# Substitutions in a minibinder designed against a RelE/ParE family toxin

The target was a type II toxin-antitoxin system RelE/ParE family toxin from Bacteroidota.

Target sequence: MKVSFERIFEKDAKKLPTEIQQKLKNLISTVQWADSLSKINASKMEAAKNAYRIRIGHYRVGFYLIKDEIIFSRVLNRKEMYRYFPKK

Starting binder sequence: ERLSEIGERLERELAGSGMTFREVAAILFRRLRKAARSPRSRRKVREAERFWRRFVRRFPEEANAPHEEPDKDRGDNPLALVILLLALLEDDQ

The two are predicted to dock like this:
Amino acid sequence: MKVSFERIFEKDAKKLPTEIQQKLKNLISTVQWADSLSKINASKMEAAKNAYRIRIGHYRVGFYLIKDEIIFSRVLNRKEMYRYFPKK
Amino acid sequence: ERLSEIGERLERELAGSGMTFREVAAILFRRLRKAARSPRSRRKVREAERFWRRFVRRFPEEANAPHEEPDKDRGDNPLALVILLLALLEDDQ
């Protein structure tokens, strides 16, 4: 699938612990080579039609799926993810 | 000097030059190999090169597309992903 990211996702990711950064790197690679979300353990969020999240330890990765493009938006702990993602 | 910062600077310097992503990547990895002095940083460059080689094999048309100005709000091209992957794990240096 086509993968892109918002620059704020990059800022979020740089603050993560090393072990979570490694898992995020693996997730990005998995998504890049995947043909569909069915191979990825993502939960759709009811707050928006195109918003999804993936659990990595105590963190959540929020992304949008638009026309076969995945746009990574945020990576935050569970509480902050619920508060700040998806965008209003 | 961080490896991801070298990549960001080079991508901006070569944007709009008429080069393809593949040509820009060749210059980028030459610079990164020269800058990577520690075993850890050399491993990161090798991992990024493996990702890039797999990308070229899998999506050759996108790799041969013209390199254009990077979007400042989104990383939406394969070099932006390479630079992001370099930025991850830099806190171990």

All structures and binding outcomes described here were computed rather than measured.

## 1. Binder position 54

The binder was modified by changing arginine 54 to glutamine, and its predicted affinity rose. In helix 3, Arg54 had rested against target Trp33. Gln54 kept that contact and added a hydrogen bond to target Gln32, suggesting that the shorter, neutral amide suited this site. This variant became the incumbent, the best design so far.

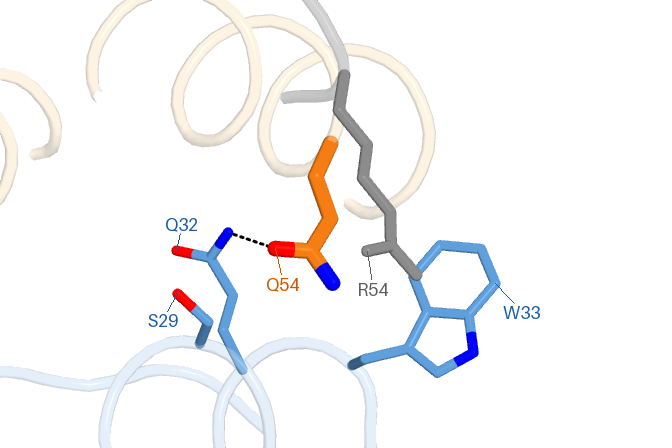
Arginine 54 to glutamine near target Ser29, Gln32 and Trp33, with the old side chain gray, the new one orange and target residues blue. Dashes in these pictures mark polar contacts in a single prediction; the text follows the consensus of the predictions, so the two can differ.

## 2. Binder position 89

Changing leucine 89 to asparagine was predicted to improve binding. In the C-terminal loop, Leu89 had lain against target Thr18, Gln21 and Gln22. Asn89 hydrogen-bonded to Gln22 and touched target Lys25, so this polar patch appeared to prefer a hydrogen-bonding partner. The substitution was carried forward.

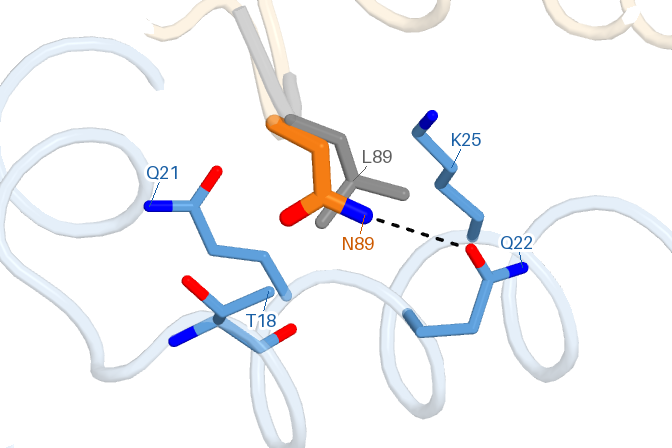
Leucine 89 to asparagine, with target Thr18, Gln21, Gln22 and Lys25.

## 3. Binder positions 27, 44 and 68

With isoleucine 27 to glutamate, lysine 44 to glutamine and glutamate 68 to arginine, the binder was predicted to bind more avidly. Positions 27 and 68 had no stable target contact before or after, and position 44 only grazed target Lys25. Elsewhere, the backbone of binder Leu85 gained a hydrogen bond to Lys25, and binder Asn89 settled against target Thr18 and Gln21. The effect may have been indirect and could not be assigned to one substitution. All three entered the incumbent.

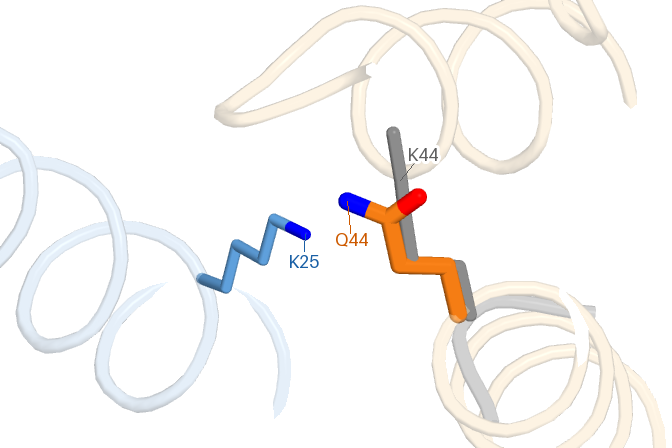
Lysine 44 to glutamine, with target Lys25.

## 4. Binder position 55

When phenylalanine 55 was changed to tyrosine, predicted affinity held steady. Both rings sat against target Gln32 from helix 3, and the added hydroxyl found no target partner. Phe55 was retained.

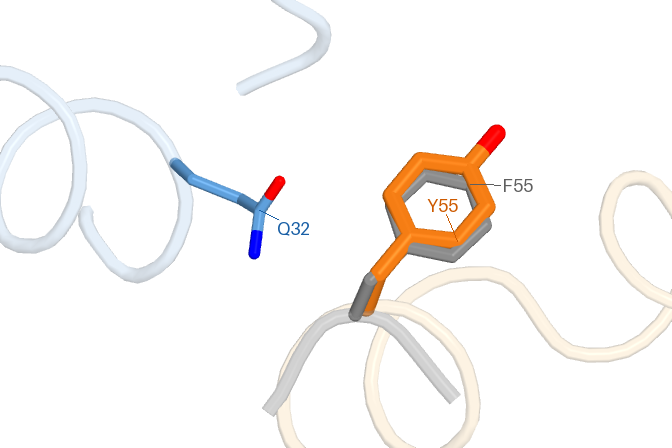
Phenylalanine 55 to tyrosine, with target Gln32.

## 5. Binder position 58

Changing arginine 58 to glycine was predicted to impair binding. Arg58 had lain against target Trp33 and hydrogen-bonded to its backbone, and glycine did neither. These losses plausibly explained the decline, although glycine can also destabilize a helix. The incumbent stood.

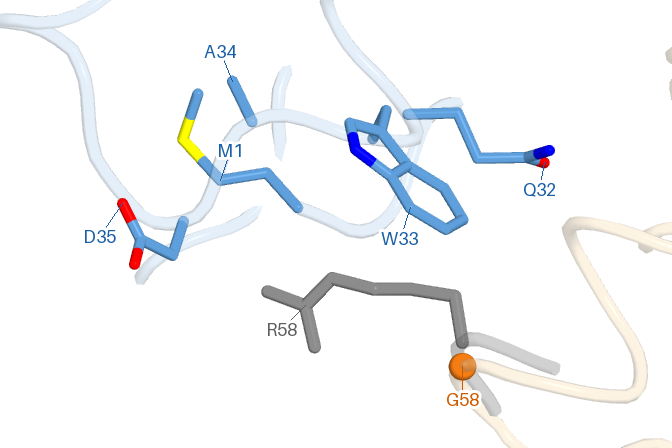
Arginine 58 to glycine, with target Gln32, Trp33, Ala34 and Asp35.

## 6. Binder positions 59, 81 and 89

With phenylalanine 59 to tyrosine, leucine 81 to phenylalanine and asparagine 89 to histidine, the binder was expected to bind less avidly. Tyr59 added hydrogen bonds to the backbone of target Met1 and Lys2. Phe81 reached beyond target Val3 and Phe5 to Ser4, Phe9, Ile28 and Phe72. His89 preserved the hydrogen bond that Asn89 now made to the target Thr18 backbone. However, binder Leu85 lost target Ile28, and binder Glu47 lost its bond to target Gln22. The bulkier residues may have displaced their neighbors, but none could be singled out, and none was kept.

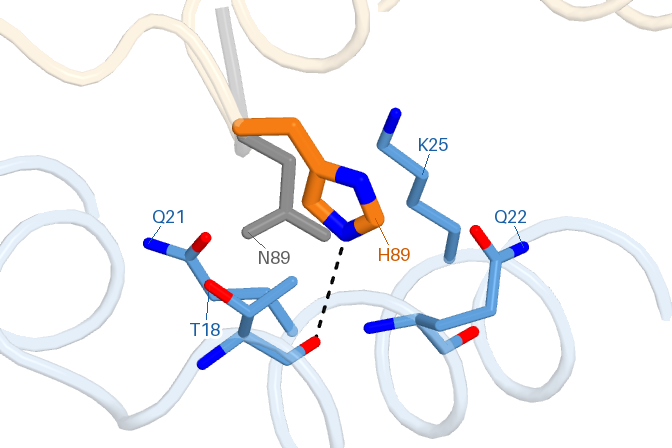
Asparagine 89 to histidine, with target Thr18, Gln21, Gln22 and Lys25.

## 7. Binder position 57

The binder was altered by changing arginine 57 to lysine, and its modelled affinity stayed about level. Arg57 had only brushed target Trp33. Lys57 made fuller contact and preserved the charge, without evident benefit. Arg57 remained.

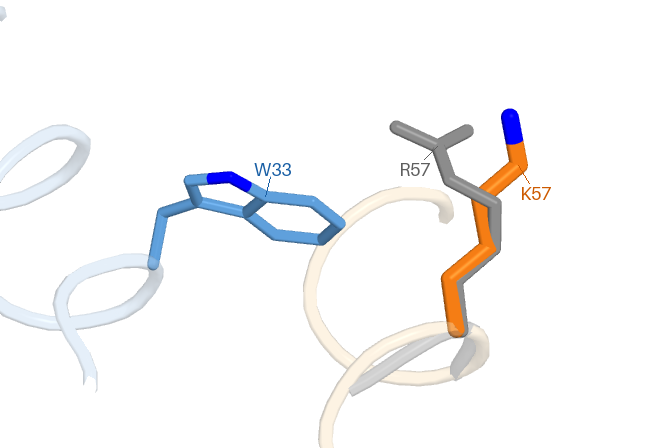
Arginine 57 to lysine, with target Trp33.

## 8. Binder position 59

Changing phenylalanine 59 to histidine made little difference to predicted binding. This loop residue had covered target Met1 and Lys2, whereas the smaller, more polar ring met only Lys2. The Met1 contact therefore seemed dispensable. The incumbent was unchanged.

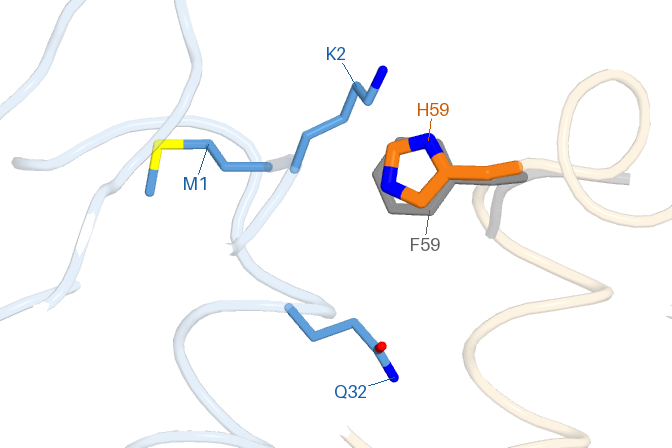
Phenylalanine 59 to histidine, with target Met1, Lys2 and Gln32.

## 9. Binder positions 76, 88 and 89

With aspartate 76 to serine, leucine 88 to aspartate and asparagine 89 to glutamate, the binder was predicted to bind far less avidly. No reliable binding arrangement emerged, so new contacts could not be assessed. Asp76 had only skimmed target Ser4, but Leu88 had nestled among target Ala13, Gln21 and Lys25, with Asn89 bonded alongside. Burying a carboxylate in place of Leu88 was a plausible cause, though it was not isolated. The variant was discarded.

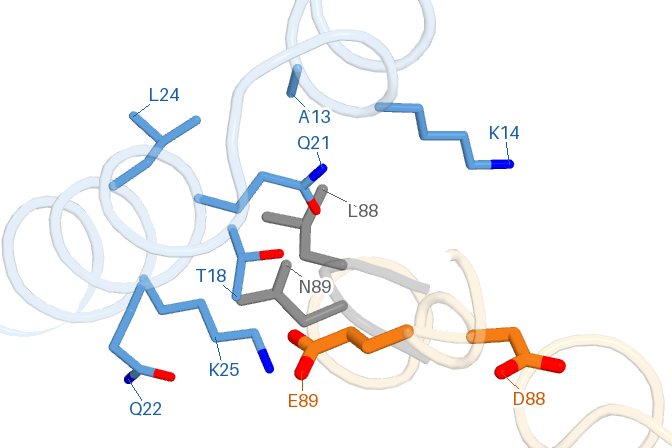
Leucine 88 to aspartate and asparagine 89 to glutamate, laid onto the earlier design's pose, with target Ala13, Thr18, Gln21 and Lys25.

## 10. Binder positions 47, 73 and 89

When glutamate 47 was changed to tyrosine, aspartate 73 to glutamine and asparagine 89 to leucine, predicted affinity fell. Tyr47 exchanged a salt bridge with target Lys25 and a hydrogen bond to target Gln22 for packing on Lys25 and a bond to its backbone. Gln73 kept the main-chain pairing with target Arg7, which needs no particular side chain. Leu89 could not hydrogen-bond to the target Thr18 backbone. Either loss of polar contacts might have contributed, and the incumbent stood.

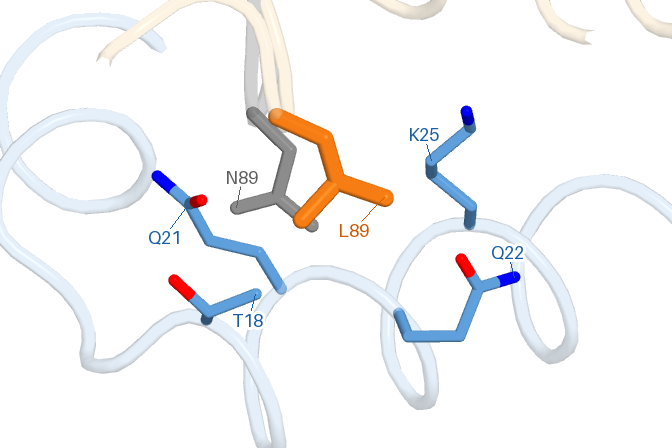
Asparagine 89 to leucine, with target Thr18, Gln21, Gln22 and Lys25.

## 11. Binder positions 47, 80 and 85

Changing glutamate 47 to aspartate, alanine 80 to glutamine and leucine 85 to arginine left modelled binding much as it was. The shorter Asp47 lost the salt bridge with target Lys25 and the bond to target Gln22. In helix 5, Gln80 stayed against target Phe5 and hydrogen-bonded to target Arg7. Arg85 gave up target Ile28 but bonded to target Ser29 and the Lys25 backbone. Gains and losses may have cancelled, and the substitutions were not adopted.

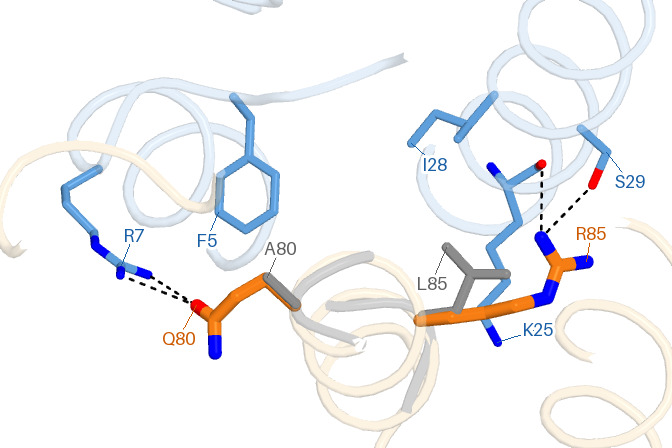
Leucine 85 to arginine and alanine 80 to glutamine, with target Phe5, Arg7, Lys25, Ile28 and Ser29.

## 12. Binder position 89

With asparagine 89 to leucine alone, the binder was expected to bind less avidly. Leucine spread across target Thr18, Gln21, Gln22 and Lys25 but forfeited the hydrogen bond to the Thr18 backbone, and the backbone of binder Leu88 lost its bond to Lys25. As in variant 2, a small amide seemed more useful here than nonpolar bulk. Asn89 was retained.

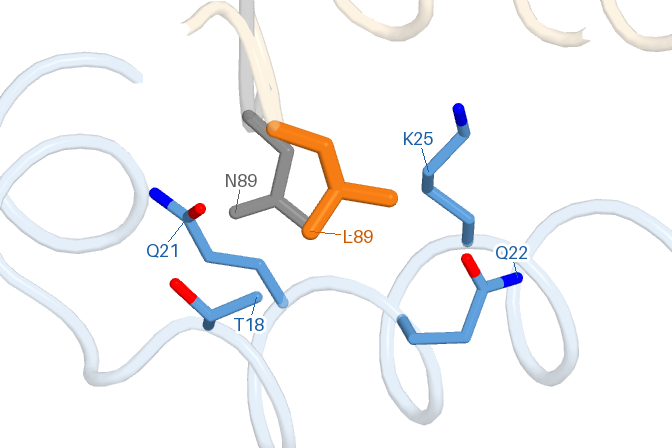
Asparagine 89 to leucine as a single substitution, with target Thr18, Gln21, Gln22 and Lys25.

## 13. Binder position 58

The binder was modified by changing arginine 58 to glutamate, and its computed affinity fell. Glu58 scarcely reached target Gln32 and Trp33, and binder Gln54 lost its bond to Gln32. Since glycine had also fared worse, the likely common cause was the loss of arginine's packing and hydrogen bond at Trp33. Arg58 was kept.

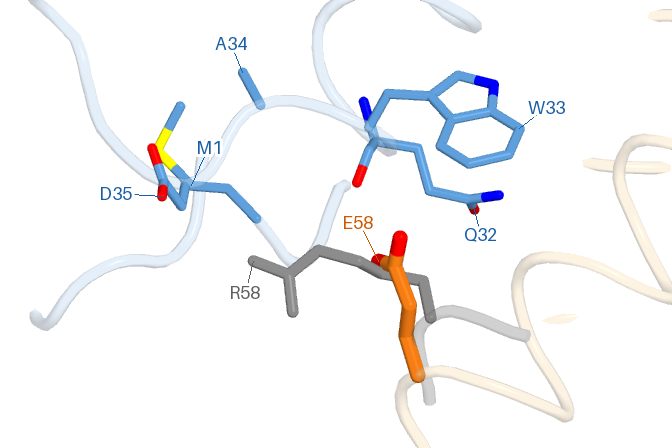
Arginine 58 to glutamate, with target Gln32, Trp33, Ala34 and Asp35.

## 14. Binder position 81

Changing leucine 81 to asparagine was expected to have little effect on binding. Leu81 had contacted target Val3 and Phe5. Asn81 lost Phe5 but stayed against Val3 and hydrogen-bonded to its backbone, which may have compensated. The incumbent kept Leu81.

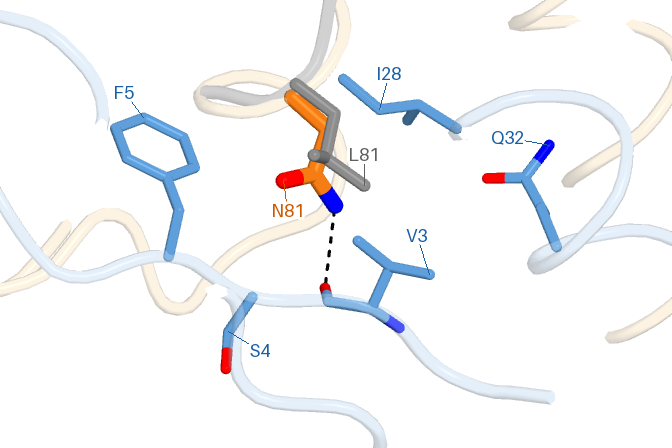
Leucine 81 to asparagine, with target Val3, Ser4 and Phe5.

## 15. Binder position 88

With leucine 88 to tyrosine, the binder was predicted to bind far less avidly. Tyr88 still met target Ala13, Gln21 and Lys25 and also reached Leu24, but the backbone hydrogen bonds from binder positions 85 and 88 to Lys25 disappeared. Binder Glu47 and Gln54 also lost their bonds to target Gln22 and Gln32. The ring was perhaps too large for the site and shifted the binder. Leu88 was retained.

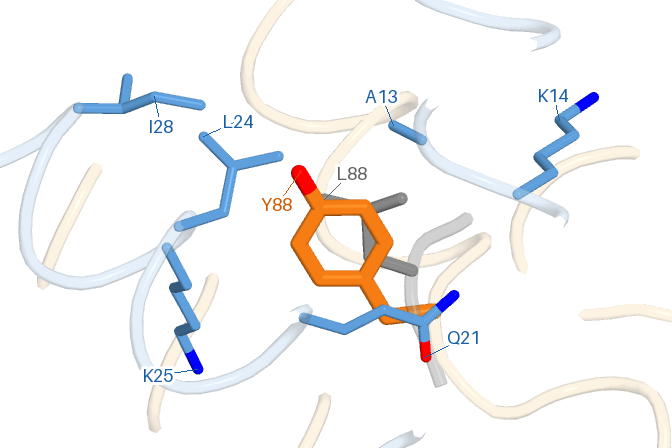
Leucine 88 to tyrosine, with target Ala13, Gln21, Leu24 and Lys25.

## 16. Binder position 84

When leucine 84 was changed to isoleucine, modelled affinity fell. Both isomers lay against target Phe5, Phe9 and Glu10, so the contacts did not explain the result. Isoleucine's β-branch may have fitted the site or helix 5 less well. The incumbent stood.

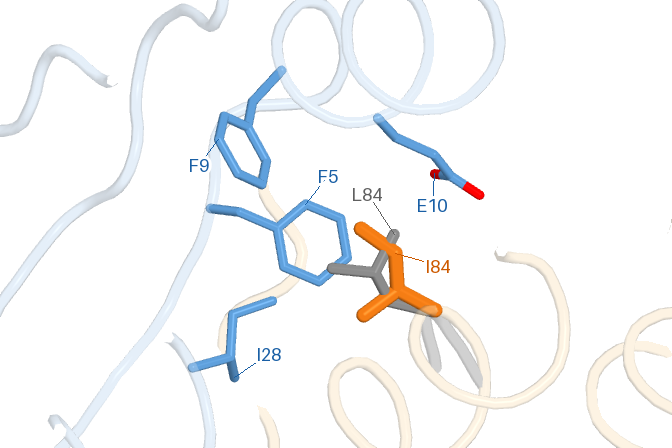
Leucine 84 to isoleucine, with target Phe5, Phe9 and Glu10.

## 17. Binder position 84

Changing leucine 84 to arginine was predicted to impair binding severely. The variant could not be placed on the target with confidence. Despite the nearby target Glu10, a long, charged side chain was presumably ill suited to the surface of target Phe5 and Phe9. Together with the isoleucine result, this suggested a need for both leucine's shape and its hydrophobicity. Leu84 was kept.

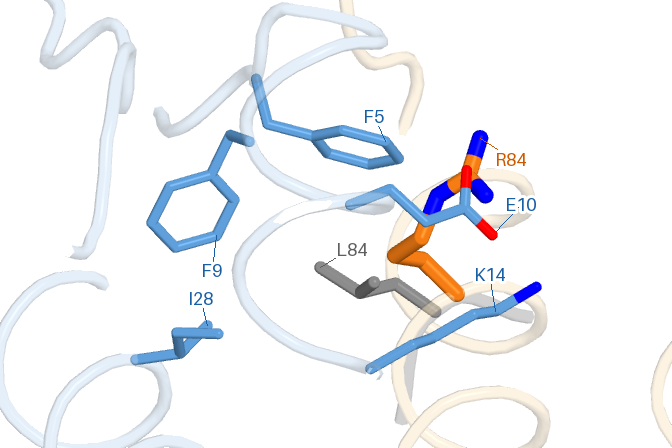
Leucine 84 to arginine, laid onto the earlier design's pose, with target Phe5, Phe9, Glu10 and Lys14.

## Final design and target preferences

The best design was variant 3, which carried Glu27, Gln44, Gln54, Arg68 and Asn89. It was predicted to bind far better than the starting design, with a confidently modelled interface.

Final binder sequence: ERLSEIGERLERELAGSGMTFREVAAELFRRLRKAARSPRSRRQVREAERFWRQFVRRFPEEANAPHREPDKDRGDNPLALVILLLALNEDDQ

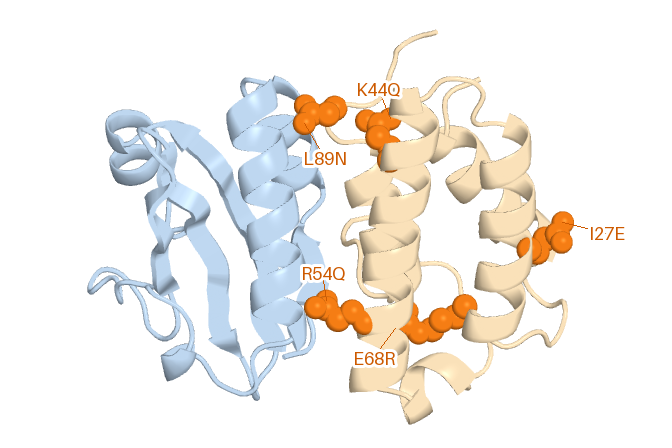
The final complex, with the target pale blue, the binder pale orange and side chains that differ from the start as orange spheres.

The predictions favored leucine at binder position 84, against target Phe5 and Phe9, and at 88, among target Ala13, Gln21 and Lys25. They favored small amides at polar sites: Gln54 beside target Gln32, and Asn89 beside target Thr18 and Gln21. Position 58 did best as arginine, which both covered target Trp33 and bonded to its backbone. The final model also paired the backbone of binder Asp73 and Gly75 with target Arg7 and Phe5, and placed binder Phe51 against target Ile28, Ser29 and Gln32, although no single substitution tested these contacts.

Binder positions 55, 57, 59 and 81 tolerated the single substitutions tried, and additional contacts did not in themselves raise predicted affinity. The predictions argued against β-branching or positive charge at 84, an aromatic ring and possibly an acid at 88, leucine at 89, and loss of the arginine at 58.